# Fitting a minibinder to glycine cleavage system H protein

How does a small helical protein cover a surface where greasy side chains sit among charged ones? Burying valines and a tyrosine ring generally helps, but the polar groups beside them need new partners when they lose their water. This is the problem posed by a site on the glycine cleavage system H protein of Candidatus Firestonebacteria.

Target sequence: MFPEELKYTKSHEYVKAEGNSAVFGVSQYAVDQVKDIVYVELPKIGQELRAGSPFGSLESVKAVFELIAPASGKVTAVNEVINSSPEAVSKSPYAEGWMVKVELSNPAELEKLMNSSDYQKYIESEGHH

Starting binder, 63 residues: DEYIERLFRTFEDIFRRWARQNGITGLSDEEELRRMIEFLERLVDMNDPDIRRLHEFMRRKLQ

This is the structural model for those sequences.
Amino acid sequence: MFPEELKYTKSHEYVKAEGNSAVFGVSQYAVDQVKDIVYVELPKIGQELRAGSPFGSLESVKAVFELIAPASGKVTAVNEVINSSPEAVSKSPYAEGWMVKVELSNPAELEKLMNSSDYQKYIESEGHH
Amino acid sequence: DEYIERLFRTFEDIFRRWARQNGITGLSDEEELRRMIEFLERLVDMNDPDIRRLHEFMRRKLQ
Repeated sequence: MFPEELKYTKSHEYVKAEGNSAVFGVSQYAVDQVKDIVYVELPKIGQELRAGSPFGSLESVKAVFELIAPASGKVTAVNEVINSSPEAVSKSPYAEGWMVKVELSNPAELEKLMNSSDYQKYIESEGHH
Repeated sequence: DEYIERLFRTFEDIFRRWARQNGITGLSDEEELRRMIEFLERLVDMNDPDIRRLHEFMRRKLQ
């Protein structure tokens, strides 16, 4: 459900670290909460992201959900498949549904994020209130 | 009625942004509505009663 090699945020983004770069997306929990994603807004290549600030959005017919950057860095790639096929996020959030690749400006920021075990405990407590 | 019309306007805005992003332009009103219906059917679970109402609203508009 939550891959052990990833790091997770309280706003349900994940990070896959790849040396000094990282891939951002949303967890299966976020997919389950939103359900009917019909549009995803992603940043442009070259855009600078700051940890804790919005980098895009997920949209359903009923609501808009901000995507919050898990770490700071410069966008080096964007998954353009999502532009035509936003359902990729829902169907395969950890594979075809990846969102952005970022060259990290402060890799130490990843140390603050939850591992899979801590994230699982976090969402269990949030679901109870 | 008012709630379903608001959902329609929201979905219409979403579809137009998606279409523009994908280089789809020049649709007639009827073509746009047909594509919006197909888009909703492909992407959204029809078990939601609000989505079913939106879907029916759009189909009636096509007539």

All structures and effects on binding here are a prediction model's presumably reasonable guesses, not measurements. Each variant is made from the working design, the best so far, and compared with it. Mutations are always in the binder.

## R17→A

R17, on the binder's first helix, lies against target Y39 and forms a salt bridge with target E59. What happens when it shrinks to alanine?

Predicted affinity decreases, and the starting design stays. The variant has no reliable docked structure, but a methyl group presumably can neither reach the glutamate nor cover much of the ring.

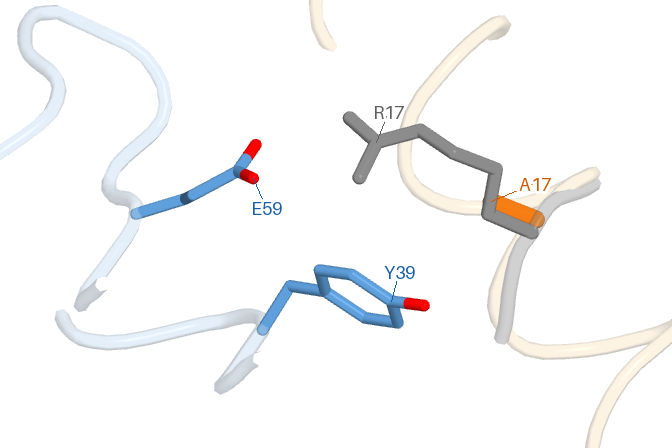
R17→A beside target Y39 and E59, with the old side chain gray, the new one orange and target residues blue. Throughout, dashed lines are the polar contacts of just the one model drawn; the discussion ignores those that don't recur across predictions.

## R17→W/Q21→L

Binder R17 engages target Y39 and E59, while Q21, a turn along the helix, touches and hydrogen-bonds to target Y39 and N83. How do two hydrophobic replacements fare?

Computed binding goes down sharply, and the pair is dropped. The binder's placement is uncertain. Losing a salt bridge and hydrogen bonds together is a plausible cause, though neither mutation's share is known.

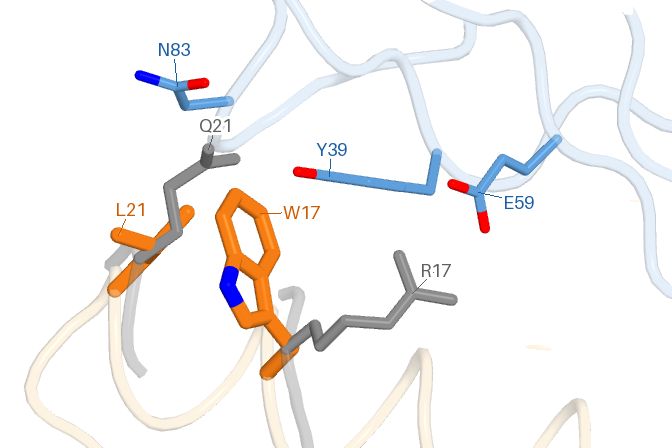
R17→W and Q21→L with target Y39, E59 and N83.

## L7→N

Early in the first helix, binder L7 rests on V61 in a target loop. What does the similarly sized but polar asparagine do?

The mutation is computed to be unfavorable, so leucine remains. N7 makes no lasting contact with the target, probably because an amide is better served by water than by a valine.

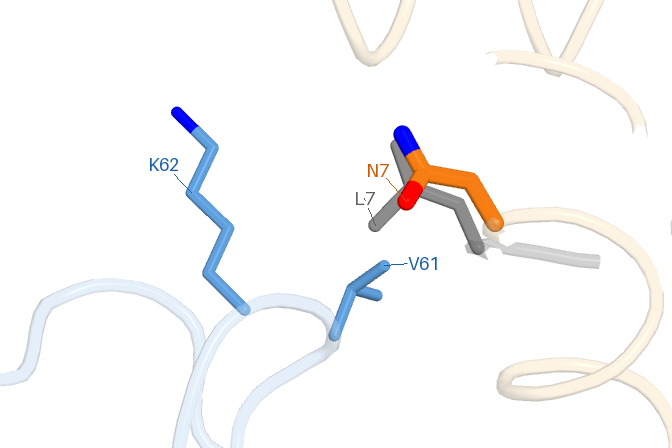
L7→N near target V61 and K62.

## R17→L

Binder R17 offers a hydrocarbon stem and a charged tip to target Y39 and E59. What follows from leucine, which is hydrocarbon alone?

Predicted affinity is lower, and arginine stays. L17 still touches the tyrosine, but the salt bridge is gone. Together with the alanine result, this suggests that the charge matters beyond the packing.

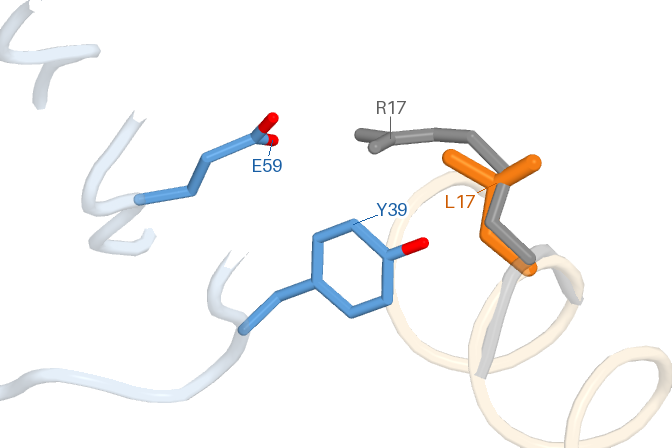
R17→L with target Y39 and E59.

## L7→I/Q21→A

Binder L7 meets target V61, and binder Q21 hydrogen-bonds to target Y39 and N83. What if the first becomes its isomer and the second is trimmed to alanine?

Computed binding goes down, and neither is kept. I7 still meets the valine, which gains binder T10 as a neighbor and loses binder I51. A21 has no steady partner. The missing hydrogen bonds are a likely cause, although isoleucine may contribute.

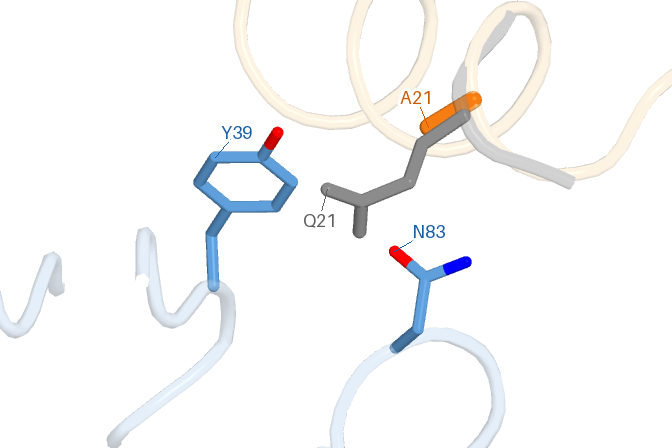
Q21→A with target Y39 and N83.

## I14→Y/D50→I

I14, midway along the binder's first helix, sits on target V38 and Y39. D50, on its third helix, touches target K62 and pairs with its charge. How do tyrosine and isoleucine compare?

Predicted affinity is far lower, so both are discarded. No trustworthy complex emerges. Tyrosine may crowd the target's strand, and isoleucine cannot form a salt bridge, but these effects cannot be separated.

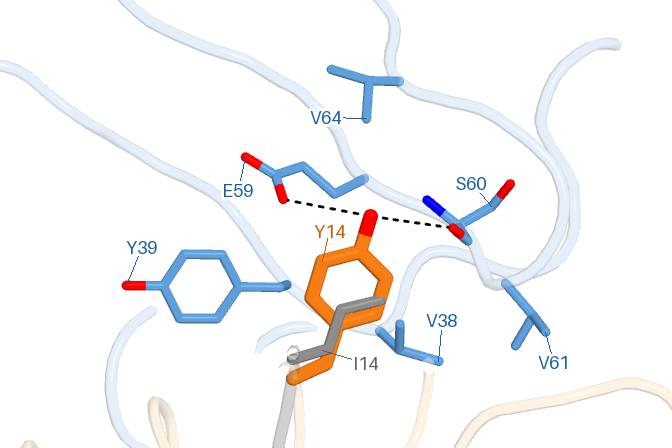
I14→Y among target V38, Y39, E59, S60, V61 and V64.

## L43→F/M46→P

L43, on the binder's second helix, contacts target V38 and E87, while M46 in the following loop has no steady partner. What comes of an aromatic ring at one and a rigid proline at the other?

Predicted affinity is about the same, and the working design stands. F43 additionally reaches target I37 and P86, while P46 stays out of the interface. Binder T10 gains target V61, but binder V44 and I51 lose target D36 and V61, respectively. Gains and losses may cancel.

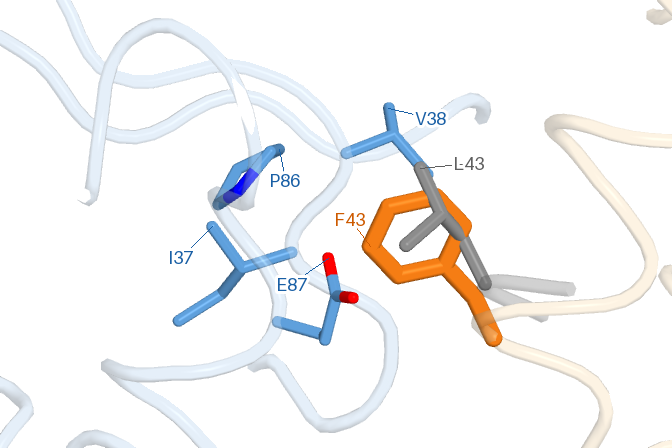
L43→F with target I37, V38, P86 and E87.

## L7→E

Binder L7 covers target V61, next to the target's positive K62. What is the effect of a negative glutamate here?

Predicted affinity decreases, and leucine is retained. E7 holds on to neither residue. Elsewhere, binder I14 loses target Y39 and binder F39 picks up target V38. As with asparagine, the loss of hydrophobic cover seems the likely cost.

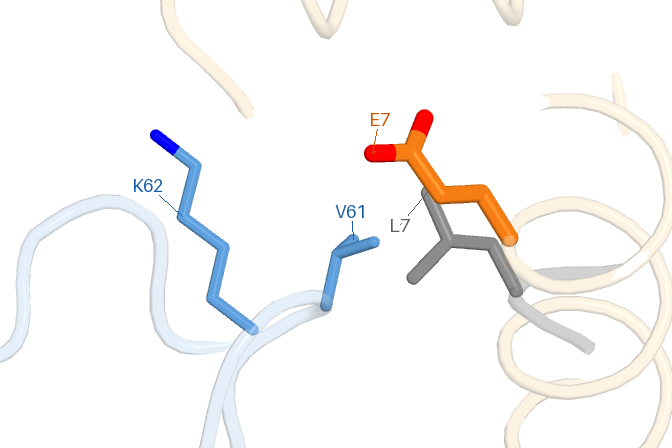
L7→E near target V61 and K62.

## F11→L/L43→M

F11, on the binder's first helix, presses on target V61, and binder L43 meets target V38 and E87. What happens when both change shape but stay hydrophobic?

Computed binding hardly moves, and the pair is not adopted. L11 only grazes the valine, while M43 keeps both partners and adds target P86. Binder T10 replaces binder I51 against the valine, and binder F39 reaches target V38. The packing appears to be redistributed with little net effect.

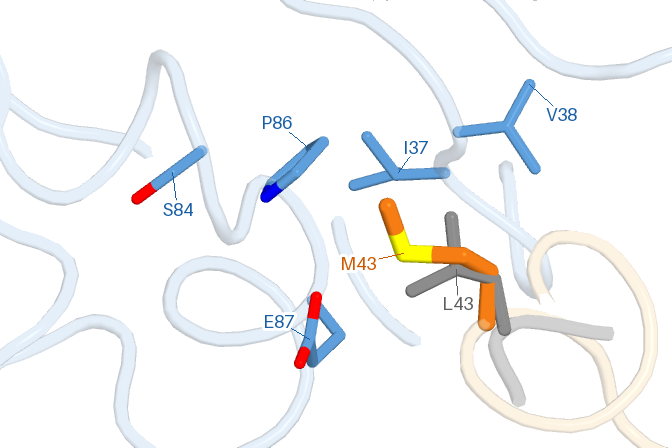
L43→M with target I37, V38, S84, P86 and E87.

## D1→S

D1, at the binder's amino terminus, has no stable contact with the target. What does a neutral serine do there?

Predicted affinity increases, and D1→S enters the working design. S1 has no steady partner either, so contacts do not explain the gain. Removing a negative charge might ease repulsion from an acidic target, but that is conjecture.

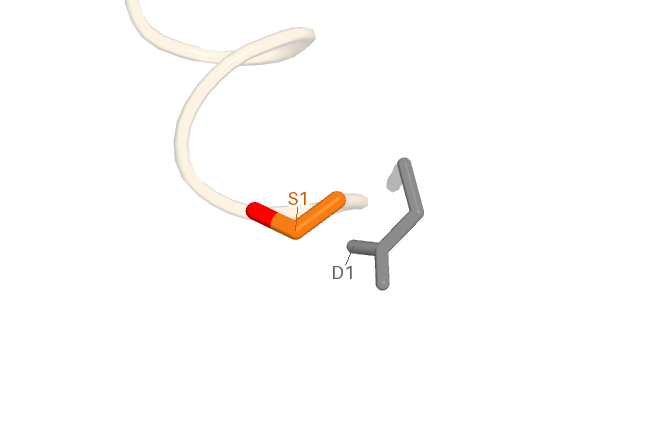
D1→S, with no target residue close enough to be drawn.

## R42→Q/D48→N

R42, on the binder's second helix, forms a salt bridge with target E87. Binder loop residue D48 forms one with target K62, but also lies near the like charge of target D36. How do neutral amides perform?

The pair is computed to be strongly unfavorable and is set aside. With no dependable structure, the inference is that losing two salt bridges outweighs any relief from repulsion.

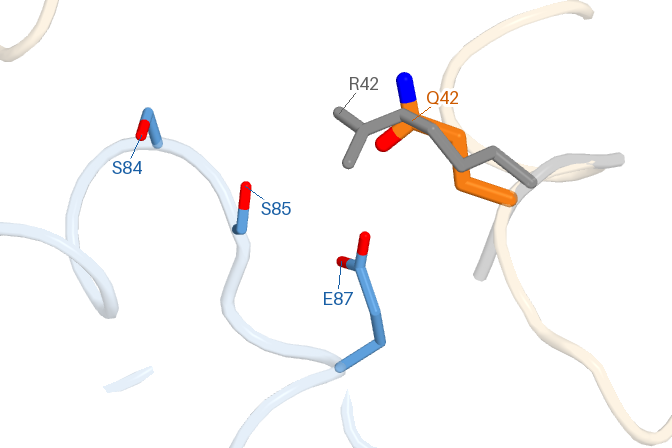
R42→Q with target S84, S85 and E87.

## W18→V

W18, on the binder's first helix, lies against target Y39 and S84 and hydrogen-bonds to the backbone of target N83 and S84. What results from a small, branched valine?

Computed binding goes down steeply, so tryptophan stays. V18 keeps only the tyrosine contact, and binder F39 gains target V38. Valine is probably too short to span this part of the site, and its side chain cannot hydrogen-bond.

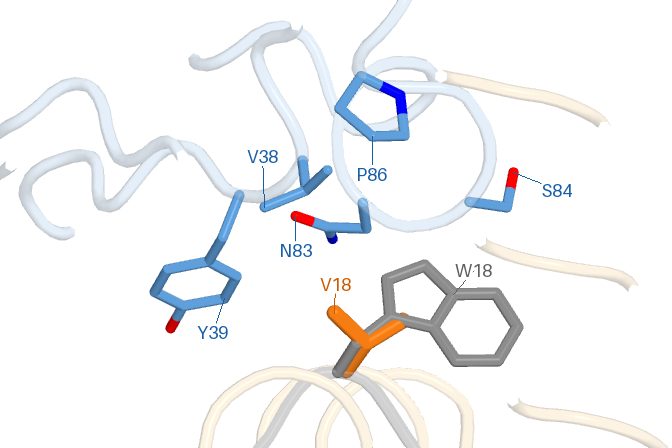
W18→V with target V38, Y39, N83, S84 and P86.

## W18→Y/Q21→R

Binder W18 spans target Y39 and the backbone of target N83 and S84, while binder Q21 bonds to the same Y39 and N83. What about a different aromatic residue paired with arginine?

Predicted affinity is higher, and both mutations join the working design. Y18 keeps the packing and the bond to target S84, losing the one to N83. R21 preserves glutamine's contacts and adds a hydrogen bond to the backbone of target V40 and a salt bridge with target E41. Arginine's reach and charge plausibly help, though neither mutation is tested alone.

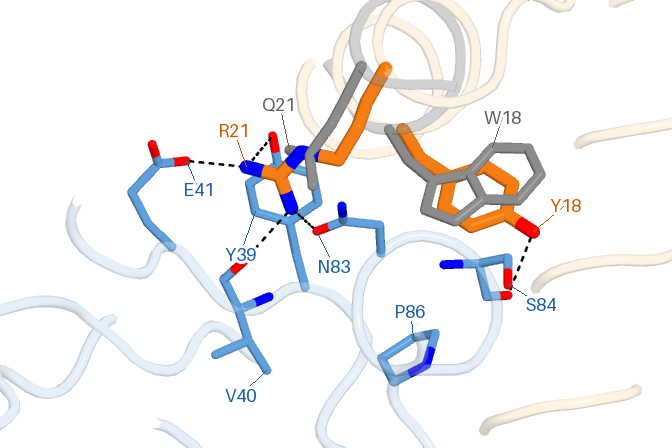
W18→Y and Q21→R with target Y39, V40, E41, N83, S84 and P86.

## Y3→W/F11→M

On the binder's first helix, Y3 brushes target K62 and F11 rests on target V61. How does the design respond to a larger ring and a flexible methionine?

Predicted affinity is essentially unchanged, and neither is carried forward. W3 finds no steady partner, while M11 still covers the valine. Binder F39 gains target V38, as binder L7 and I51 lose target K62 and V61, respectively. Position 11 seems not to require a ring.

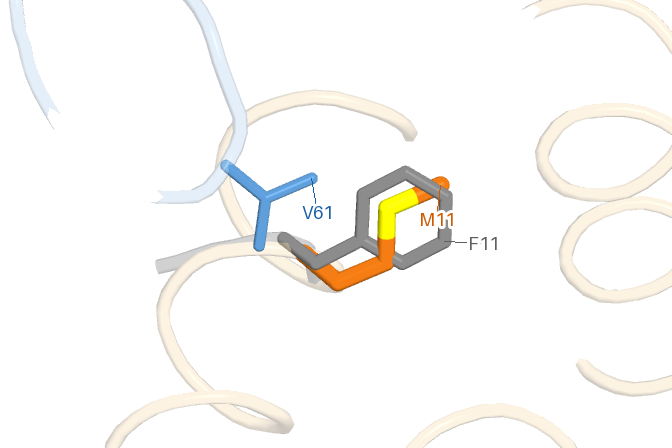
F11→M beside target V61.

## R17→L/R42→A

Binder R17 lies on target Y39 and pairs with target E59, and binder R42 pairs with target E87. What if both arginines become nonpolar?

Predicted affinity decreases greatly, and both arginines stay. L17 retains the tyrosine contact, A42 scarcely reaches its glutamate, and binder D45 loses a backbone hydrogen bond to target D36. New packing of binder F39 and L54 on target V38 and V61 apparently cannot make up for two missing salt bridges.

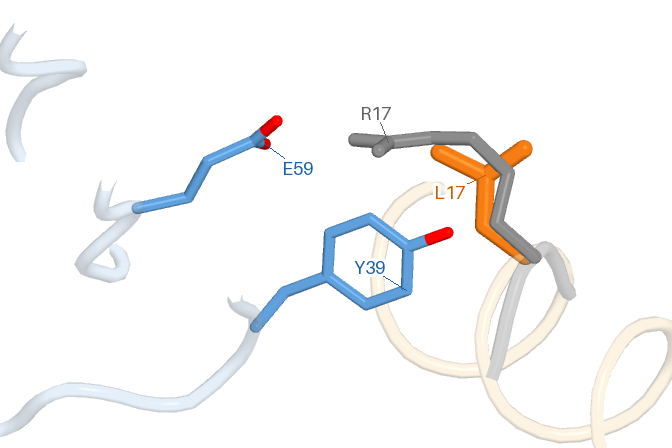
R17→L next to target Y39 and E59.

## F11→R/R21→M

Binder F11 covers target V61, while binder R21 engages target Y39, V40, E41 and N83. What happens when position 11 gains a charge and position 21 loses one?

Computed binding goes far down, and the working design is unchanged. The variant cannot be placed with confidence. Arginine probably suits the valine poorly, and methionine cannot reproduce the polar network, so either could be responsible.

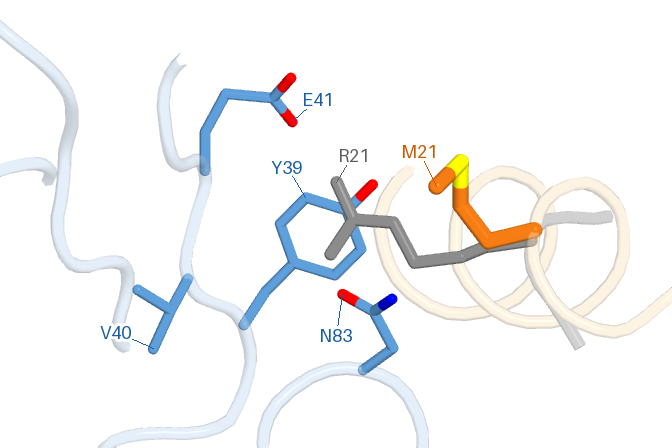
R21→M, laid onto the earlier design's pose, with target Y39, V40, E41 and N83.

## T10→N/V44→A

T10, on the binder's first helix, only skims target V61, and binder loop residue V44 leans on target D36. What do asparagine and alanine bring?

The pair is computed to be favorable, and both are kept. N10 hydrogen-bonds to the backbone of target V61, while A44 makes only slight contact with target D36. That aspartate loses its bond to the backbone of binder D45, but is also no longer close to the negative binder D48. The new bond, reduced repulsion or both may account for the gain.

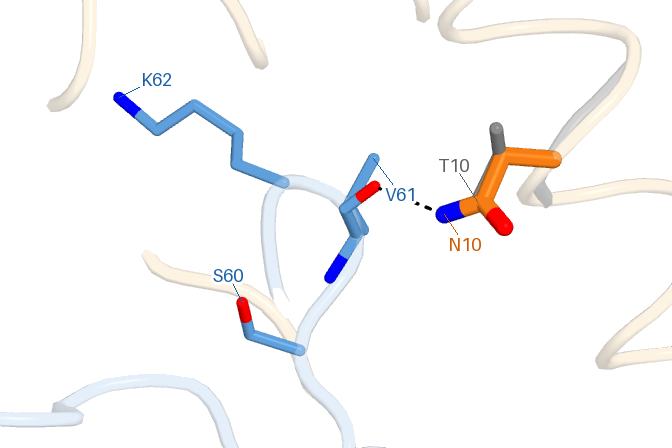
T10→N with target S60, V61 and K62.

## What this target wants from a binder

The best design carries D1→S/T10→N/W18→Y/Q21→R/V44→A. Its predicted affinity is far higher than that of the start, and its interface is modelled with confidence.

Final sequence: SEYIERLFRNFEDIFRRYARRNGITGLSDEEELRRMIEFLERLADMNDPDIRRLHEFMRRKLQ

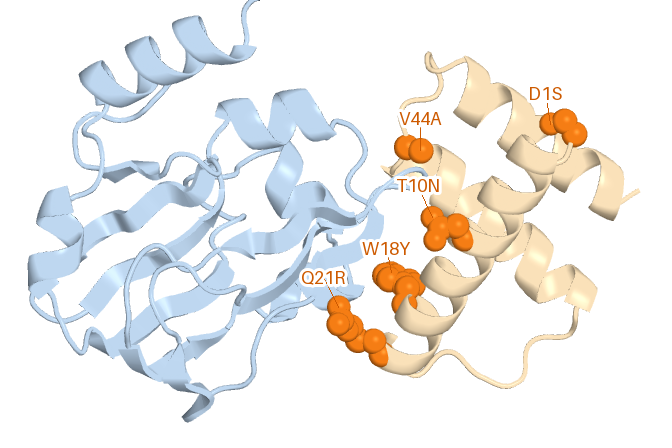
The final complex, with the target pale blue, the binder pale orange and side chains that differ from the start as orange spheres.

The predictions favor a hydrophobic center, with binder L7, F11 and I51 around target V61, and binder I14 and L43 on target V38. Positions 11 and 43 appear to tolerate other hydrophobic shapes. Position 18 is best served by an aromatic side chain that can also donate a hydrogen bond to the target backbone near S84.

Around that center, they favor matched charges: binder R17, R21 and R42 facing target E59, E41 and E87, and binder D48 and D50 facing target K62. Binder N10 and N22 add hydrogen bonds to the target's backbone.

They argue against polar replacements for binder L7, a small residue at position 18 and the removal of salt bridges, even where hydrophobic contact survives. Tyrosine at 14 and arginine at 11 are also suspect, although each is seen only alongside another mutation.